A tyrosine on a helix, with a short strand and a loop nearby, marks the site we are looking at today. It belongs to a BTB domain-containing protein from Cellia, and our binder is a nanobody. Every structure here, and every gain, loss or tie, is a computational estimate rather than a measurement.

Here is the target, possibly one domain of the full protein: MCKGFHSLQRDGQMVDVTIAAGGKIFKAHKLVLSVCSPYFQKIFLEHPSQHPILFMTDVNSHHMAGLLDFMYSGQVNVKYEDLPNFLKVAEALQVKGLHGEVGSLPVRTRRR

And here is the starting nanobody: EVQLVESGGGLVQAGGSLRLSCVASGITIEDDFLAWYRQPPGNERDWVATILPLVLAYADSVKGRFTVSRDNAKNTLYLQMNSLEPEDTATYYCWDYDNKIWGQGTLVTVSS

Backbone model:
Amino acid sequence: MCKGFHSLQRDGQMVDVTIAAGGKIFKAHKLVLSVCSPYFQKIFLEHPSQHPILFMTDVNSHHMAGLLDFMYSGQVNVKYEDLPNFLKVAEALQVKGLHGEVGSLPVRTRRR
Amino acid sequence: EVQLVESGGGLVQAGGSLRLSCVASGITIEDDFLAWYRQPPGNERDWVATILPLVLAYADSVKGRFTVSRDNAKNTLYLQMNSLEPEDTATYYCWDYDNKIWGQGTLVTVSS
Repeated sequence: MCKGFHSLQRDGQMVDVTIAAGGKIFKAHKLVLSVCSPYFQKIFLEHPSQHPILFMTDVNSHHMAGLLDFMYSGQVNVKYEDLPNFLKVAEALQVKGLHGEVGSLPVRTRRR
Repeated sequence: EVQLVESGGGLVQAGGSLRLSCVASGITIEDDFLAWYRQPPGNERDWVATILPLVLAYADSVKGRFTVSRDNAKNTLYLQMNSLEPEDTATYYCWDYDNKIWGQGTLVTVSS
């Protein structure tokens, strides 16, 4: 993933999907989500809305933010105690590169 | 065989509310990719709302007025329709993307 996509996402530039999760709003690019997640790809191919708004259920804002960081940069920092729940959400959203044993994943943990 | 059966349609005045149900038999619809579509008289089927385990999505024309939900214990998909307008008049269908099956439809007529 080109580093420029992450800058555009953080600045809300050229974004074409809005994600509501855990009381927070995230803006992103359908193409990036579709490449990184067959789950999102299916949604965007089946519902060709110009700027869809996705209301995430049972996905908190920290998990959604972490998944976006991972999809755009290939890395994410997650609290150690939250890692199992984070990976559960990643699996449910079919995020590529976030399945397998914890020790072999591109995830950095922190205790804070 | 797999069957989806819609109910709850009828005649209602503008500003009114209806709740549609779609009961599945022959399959369990838990975690399925489900949607509501509608076909106005003389027109094509239009997408209305989608529910996946972690996502709710709505067409712009119904956002804020319609709510999709499911009850896994009753194997039933719902569409709560509030603030109905004459333009909402249509036959409403449920669709299961995973099993590739339509319901028979339920007619909603909204009078001025």

Residues are numbered sequentially along each chain, not by an antibody scheme. Every edit is in the binder, and each mutant is made from, and compared with, the best design so far, which I call the reference. Initially that is the starting nanobody, which cannot be placed on the target with confidence.

We begin in CDR2 with Leu54Asp, where the leucine has no contacts we can trust. Within the binder, this change decreases predicted affinity for the target. The mutant's position is also uncertain, so contacts cannot tell us why.

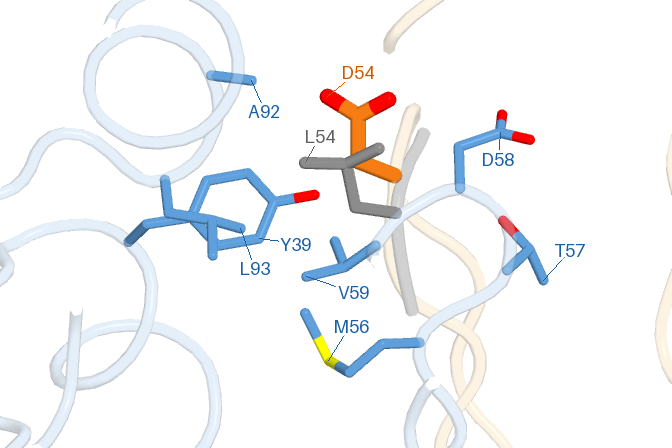
Leu54Asp near target Tyr39, Thr57 and Leu93, with the old side chain gray, the new one orange and target residues blue. Throughout, dashed lines are the polar contacts of just the one model drawn; the description keeps to bonds found in a majority of the models.

Leu54Asn replaces the same leucine with a neutral amide. The model says it weakens the interface. The placement remains unreliable, but the result suggests that aspartate's charge is not the whole problem.

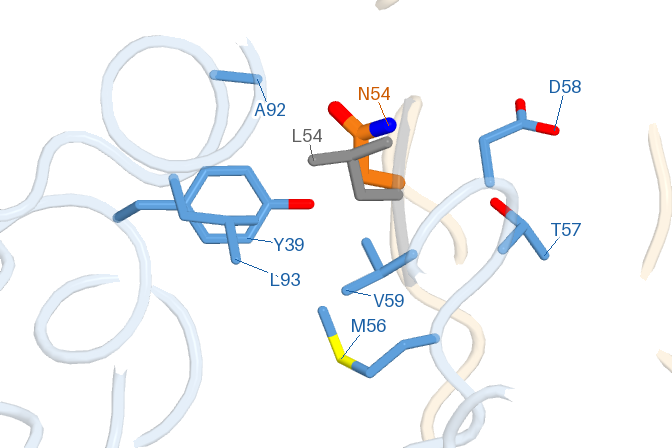
Leu54Asn, with target Tyr39, Val59 and Leu93.

Leu54Glu tries a longer acid there. It, too, lowers predicted affinity, again without a dependable structure. Perhaps this position dislikes polar side chains.

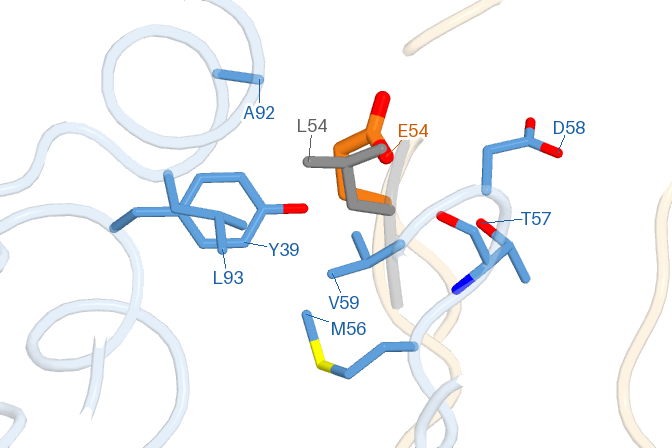
Leu54Glu, with target Thr57, Asp58 and Val59.

Next door, Pro53Phe replaces a proline whose partners are equally unknown. This edit is expected to weaken the complex. No trustworthy arrangement emerges to explain it.

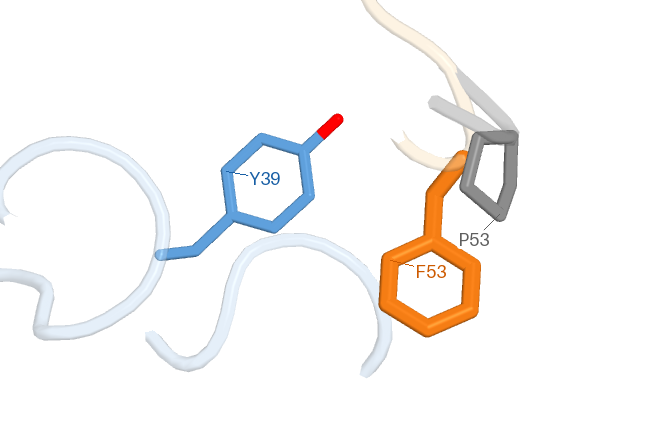
Pro53Phe, with target Tyr39.

Leu54Phe exchanges the leucine for an aromatic ring. Predicted affinity falls, and the binder's placement is still in doubt. Being hydrophobic is apparently not enough here.

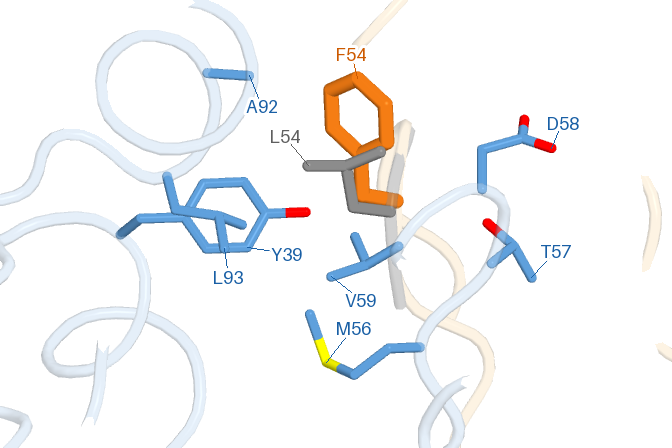
Leu54Phe, with target Tyr39, Ala92 and Leu93.

Val55Phe enlarges the next residue, also without known contacts. The model says the interface weakens, though it offers no reliable geometry to show how.

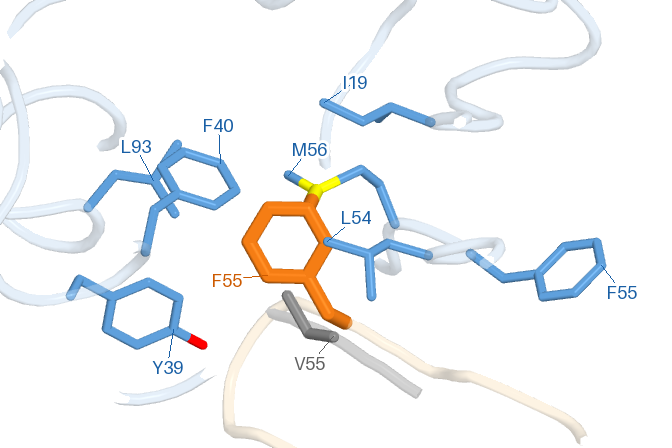
Val55Phe, with target Tyr39, Phe40 and Met56.

Val55Ile adds just one carbon to that valine. This improves predicted affinity, and the mutant becomes the reference. We now have a credible pose, with Ile55 nestled among target Tyr39, Phe40, Ile43, Leu54 and Met56. I infer a snug hydrophobic pocket, which isoleucine fills better than valine and where phenylalanine may be too bulky.

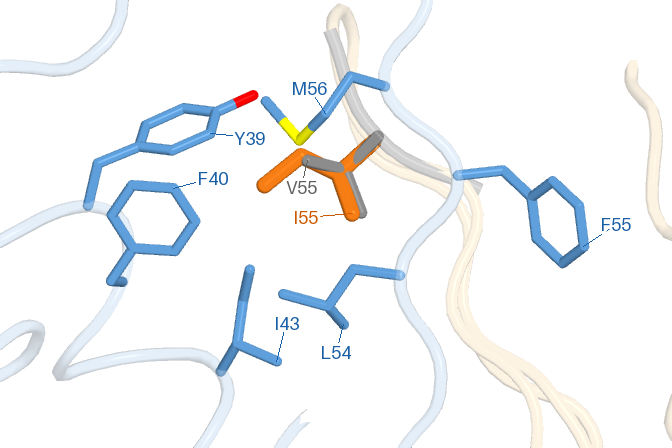
Val55Ile, with target Tyr39, Phe40, Ile43, Leu54 and Met56.

Over in CDR3, Tyr97Phe removes the hydroxyl from a ring lying against target Glu46. It is expected to leave the complex about as stable as before. The phenylalanine keeps that contact, so the hydroxyl seems dispensable in this setting. The reference keeps its tyrosine.

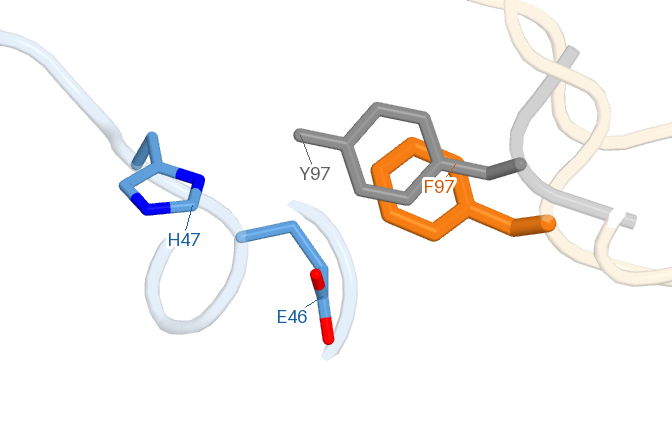
Tyr97Phe, with target Glu46 and His47.

Now Leu54Tyr, and this time we can see what the leucine does. Its backbone hydrogen-bonds to target Tyr39 and Thr57, and it rests against Ala92 and Leu93. The change decreases predicted affinity, and the pose becomes uncertain again. A compact, greasy patch that suits leucine would account for the poor showing of both rings and all three polar replacements.

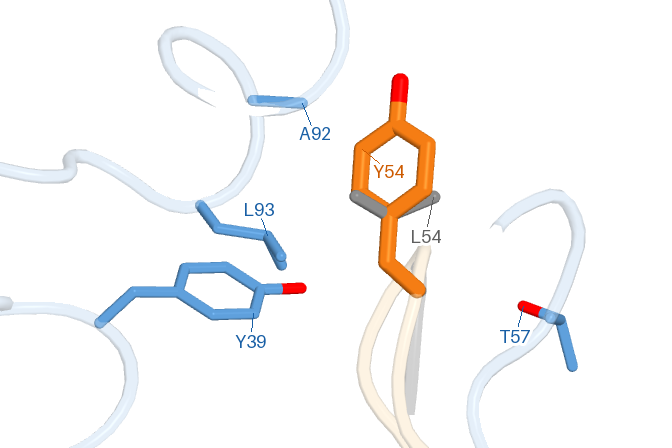
Leu54Tyr, with target Tyr39, Thr57, Ala92 and Leu93.

Pro53Arg replaces a proline whose backbone makes a hydrogen bond to target Thr57. The model says this greatly strengthens the interface, and we have a new reference. Arg53 hydrogen-bonds to target Tyr39 and lies against both it and Ala92. Binder Leu52 picks up target Lys42, and binder Leu54 packs against Thr57 and Val59. Meanwhile binder Phe33 leaves target His47, and binder Tyr37 loses its hydrogen bonds to Glu46 and His47. The gain could come from arginine's contacts, or from releasing the constraint proline puts on the loop.

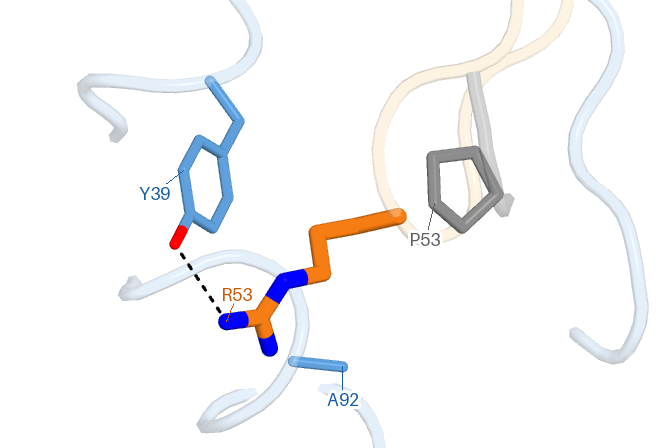
Pro53Arg, with target Tyr39 and Ala92.

Leu56Tyr alters a residue that pairs backbone to backbone with target Phe55, in the target's strand, and leans on Phe55 and Thr57. Predicted affinity drops sharply. Tyrosine retains all those contacts, although binder Lys63 loses touch with target Phe55. The ring may crowd the edge of the strand, but the contacts hardly explain so large a loss.

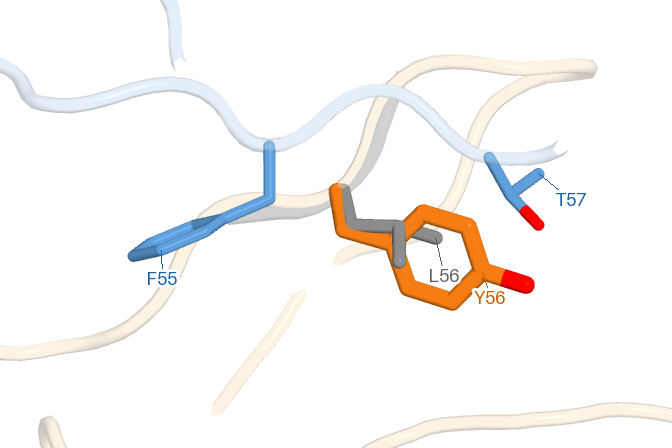
Leu56Tyr, with target Phe55 and Thr57.

Leu56Trp puts a larger ring in place of that same strand-pairing leucine. It is expected to weaken the complex severely. The local contacts again survive, and binder Tyr97 even gains a hydrogen bond to target His47. Leucine probably fits better than either aromatic, in a way that simply naming its neighbors does not capture.

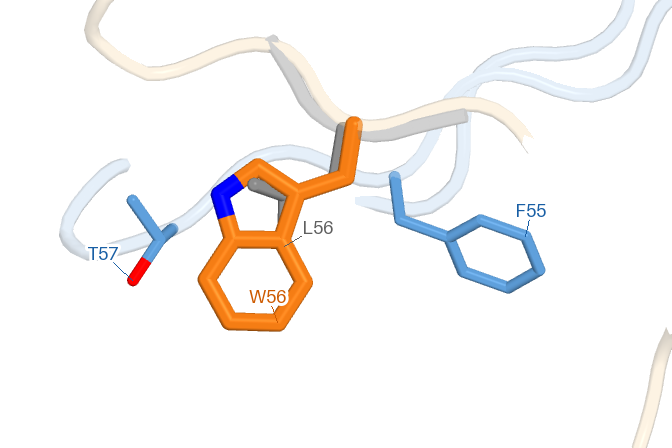
Leu56Trp, with target Phe55 and Thr57.

Arg53Gly removes the side chain that bonds to target Tyr39 and touches Ala92. Within the binder, this change barely alters predicted affinity, so Arg53 stays. Glycine only grazes those two residues, yet does about as well. That suggests the earlier gain owes more to freeing the backbone from proline than to arginine's own contacts.

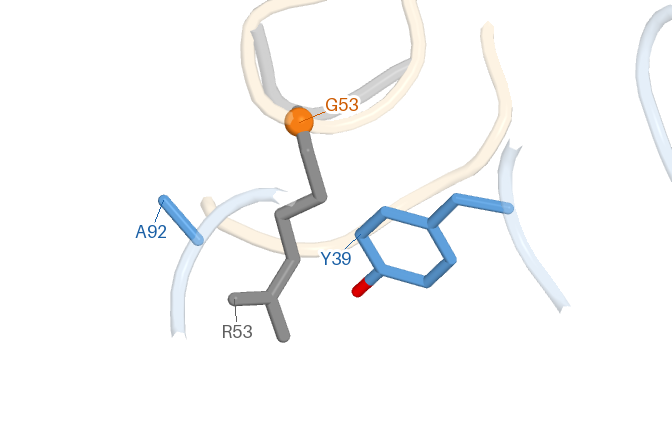
Arg53Gly, with target Tyr39 and Ala92.

Leu52Met changes a leucine that sits against Tyr39, Lys42 and Ile43 on the target's helix. The model says the interface becomes much weaker. Methionine keeps Tyr39 and Ile43 but misses Lys42. Binder Arg53 stops packing against Tyr39, and binder Leu54 against Thr57 and Val89, despite new backbone hydrogen bonds from Arg53 and a contact between binder Phe33 and target His47. Leucine's branched shape may be what seats this stretch of the loop.

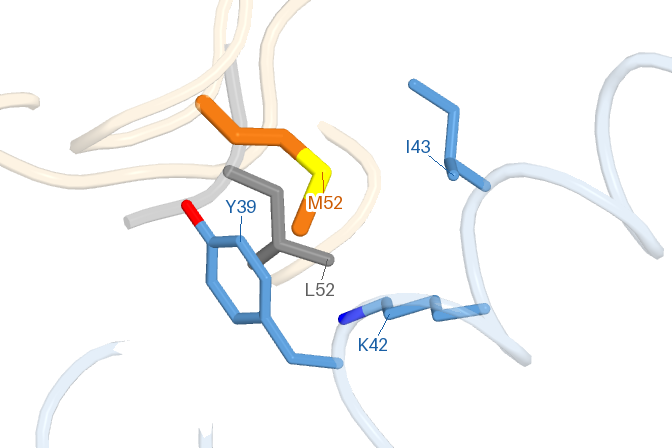
Leu52Met, with target Tyr39, Lys42 and Ile43.

Arg53Ile trades the arginine beside target Tyr39 and Ala92 for a hydrophobic residue. Predicted affinity falls steeply, and the binder can no longer be placed reliably. Since glycine is tolerated, lost arginine contacts are an unlikely cause. Isoleucine branches right next to the backbone, which may restrict the loop.

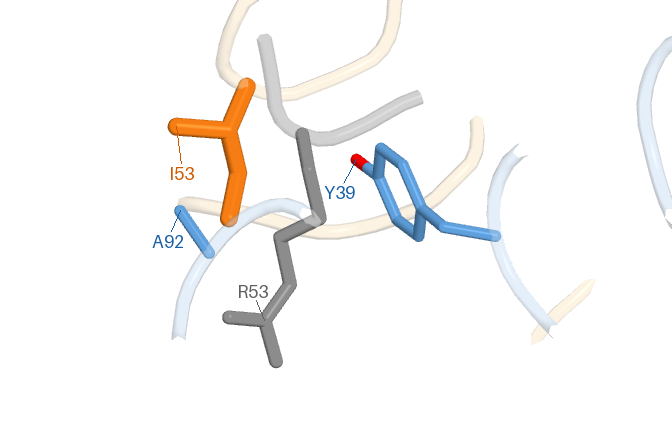
Arg53Ile, with target Tyr39 and Ala92.

In CDR1, Phe33Trp enlarges a ring touching target Lys42, Ile43 and Glu46. This is expected to strengthen the complex, and it is carried into the reference. Tryptophan keeps Lys42 and Glu46 but gives up Ile43. Elsewhere, binder Lys63 reaches target Ile53, and binder Tyr97 hydrogen-bonds to Glu46. The broader ring may better cover the carbon stems of those charged side chains, though the small shifts elsewhere could also contribute.

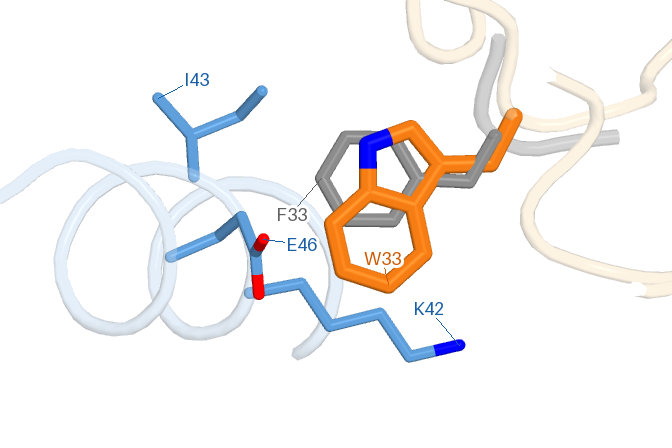
Phe33Trp, with target Lys42, Ile43 and Glu46.

Back in CDR2, Ala57Phe replaces an alanine that only brushes target Ile43 and Leu54. Predicted affinity is essentially unchanged, and the reference keeps alanine. The ring reaches target Ile43, His47, Pro52, Ile53 and Leu54, while binder Lys63 loses Ile53. There seems to be room here, but filling it brings no net benefit.

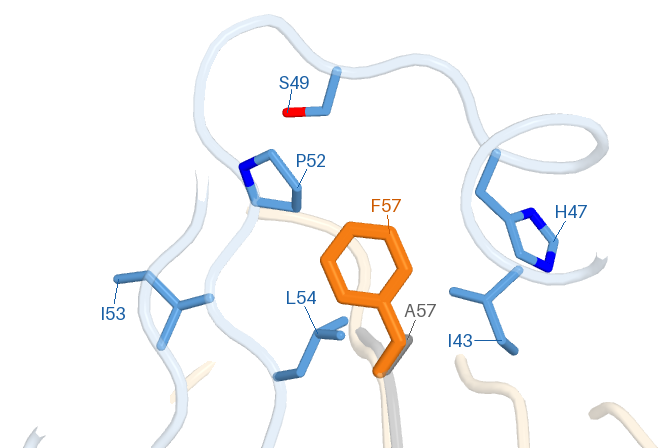
Ala57Phe, with target Ile43, His47, Pro52, Ile53 and Leu54.

Arg53Val replaces an arginine that, in this reference, lies against target Tyr39 and hydrogen-bonds to it and to the backbone of Ala92. The model says the interface weakens greatly. Valine makes only a backbone hydrogen bond to target Thr57. Binder Leu52 loses Lys42 and binder Leu54 loses Val59 and Val89, while Trp33 gains contacts with target Ile43 and His47. Valine branches as isoleucine does, supporting the idea that the loop needs freedom here. The phenylalanine result, from an uncertain pose, warns that avoiding this branching may not suffice.

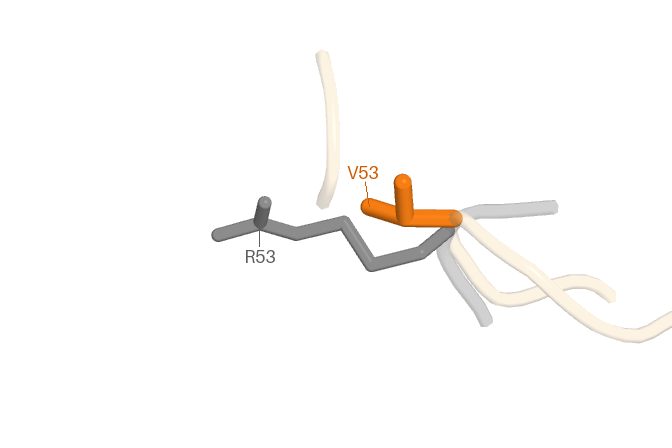
Arg53Val, with the old binder laid onto the new pose and no target residue close enough to be drawn.

Leu52Ala shortens the leucine that touches target Tyr39, Lys42 and Ile43. Predicted affinity suffers badly. Alanine scarcely reaches Tyr39, and binder Arg53 loses both its bond and its packing to that tyrosine. Binder Trp33 moves from Glu46 toward Tyr39 and Ile43, as though covering the gap, and binder Trp47 meets target Ser49. Together with methionine, this suggests that both leucine's size and its shape matter.

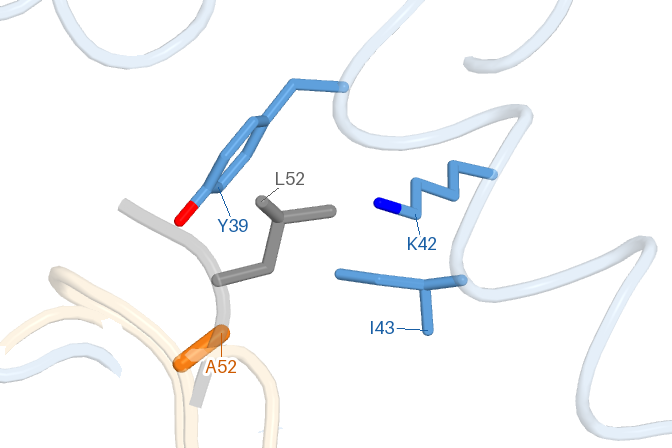
Leu52Ala, with target Tyr39, Lys42 and Ile43.

The best design overall therefore carries Val55Ile, Pro53Arg and Phe33Trp. It is predicted to bind far better than the start, with a confidently modelled interface.

Its sequence is: EVQLVESGGGLVQAGGSLRLSCVASGITIEDDWLAWYRQPPGNERDWVATILRLILAYADSVKGRFTVSRDNAKNTLYLQMNSLEPEDTATYYCWDYDNKIWGQGTLVTVSS

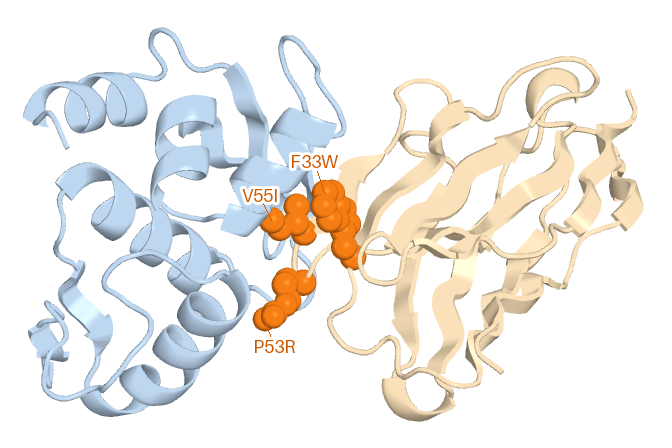
The final complex, with the target pale blue, the binder pale orange and the side chains that differ from the start as orange spheres.

So what does this target want? The predictions favor an interface carried by CDR2, gathered around target Tyr39. Binder Ile55 fills the hydrophobic pocket, Leu52 rests on the helix, and Leu54 covers target Val59, Val89, Ala92 and Leu93. The backbones of binder Leu54 and Leu56 hydrogen-bond to those of target Thr57 and Phe55. These four positions favor medium-sized, branched aliphatic side chains, while position 53 favors arginine or glycine, probably for flexibility.

Around that core, the predictions favor tryptophan at binder position 33, over target Lys42 and Glu46. Positions 57 and 97 tolerate phenylalanine without gain. Binder Trp47 and Thr50 meet target His47, and binder Tyr58 and Lys63 meet target Phe55, but their importance is untested.

The predictions argue against aromatic rings at binder positions 54 to 56, polar residues at 54, methionine or alanine at 52, and proline, valine, isoleucine or, less certainly, phenylalanine at 53. On this surface, they favor a close fit over added bulk.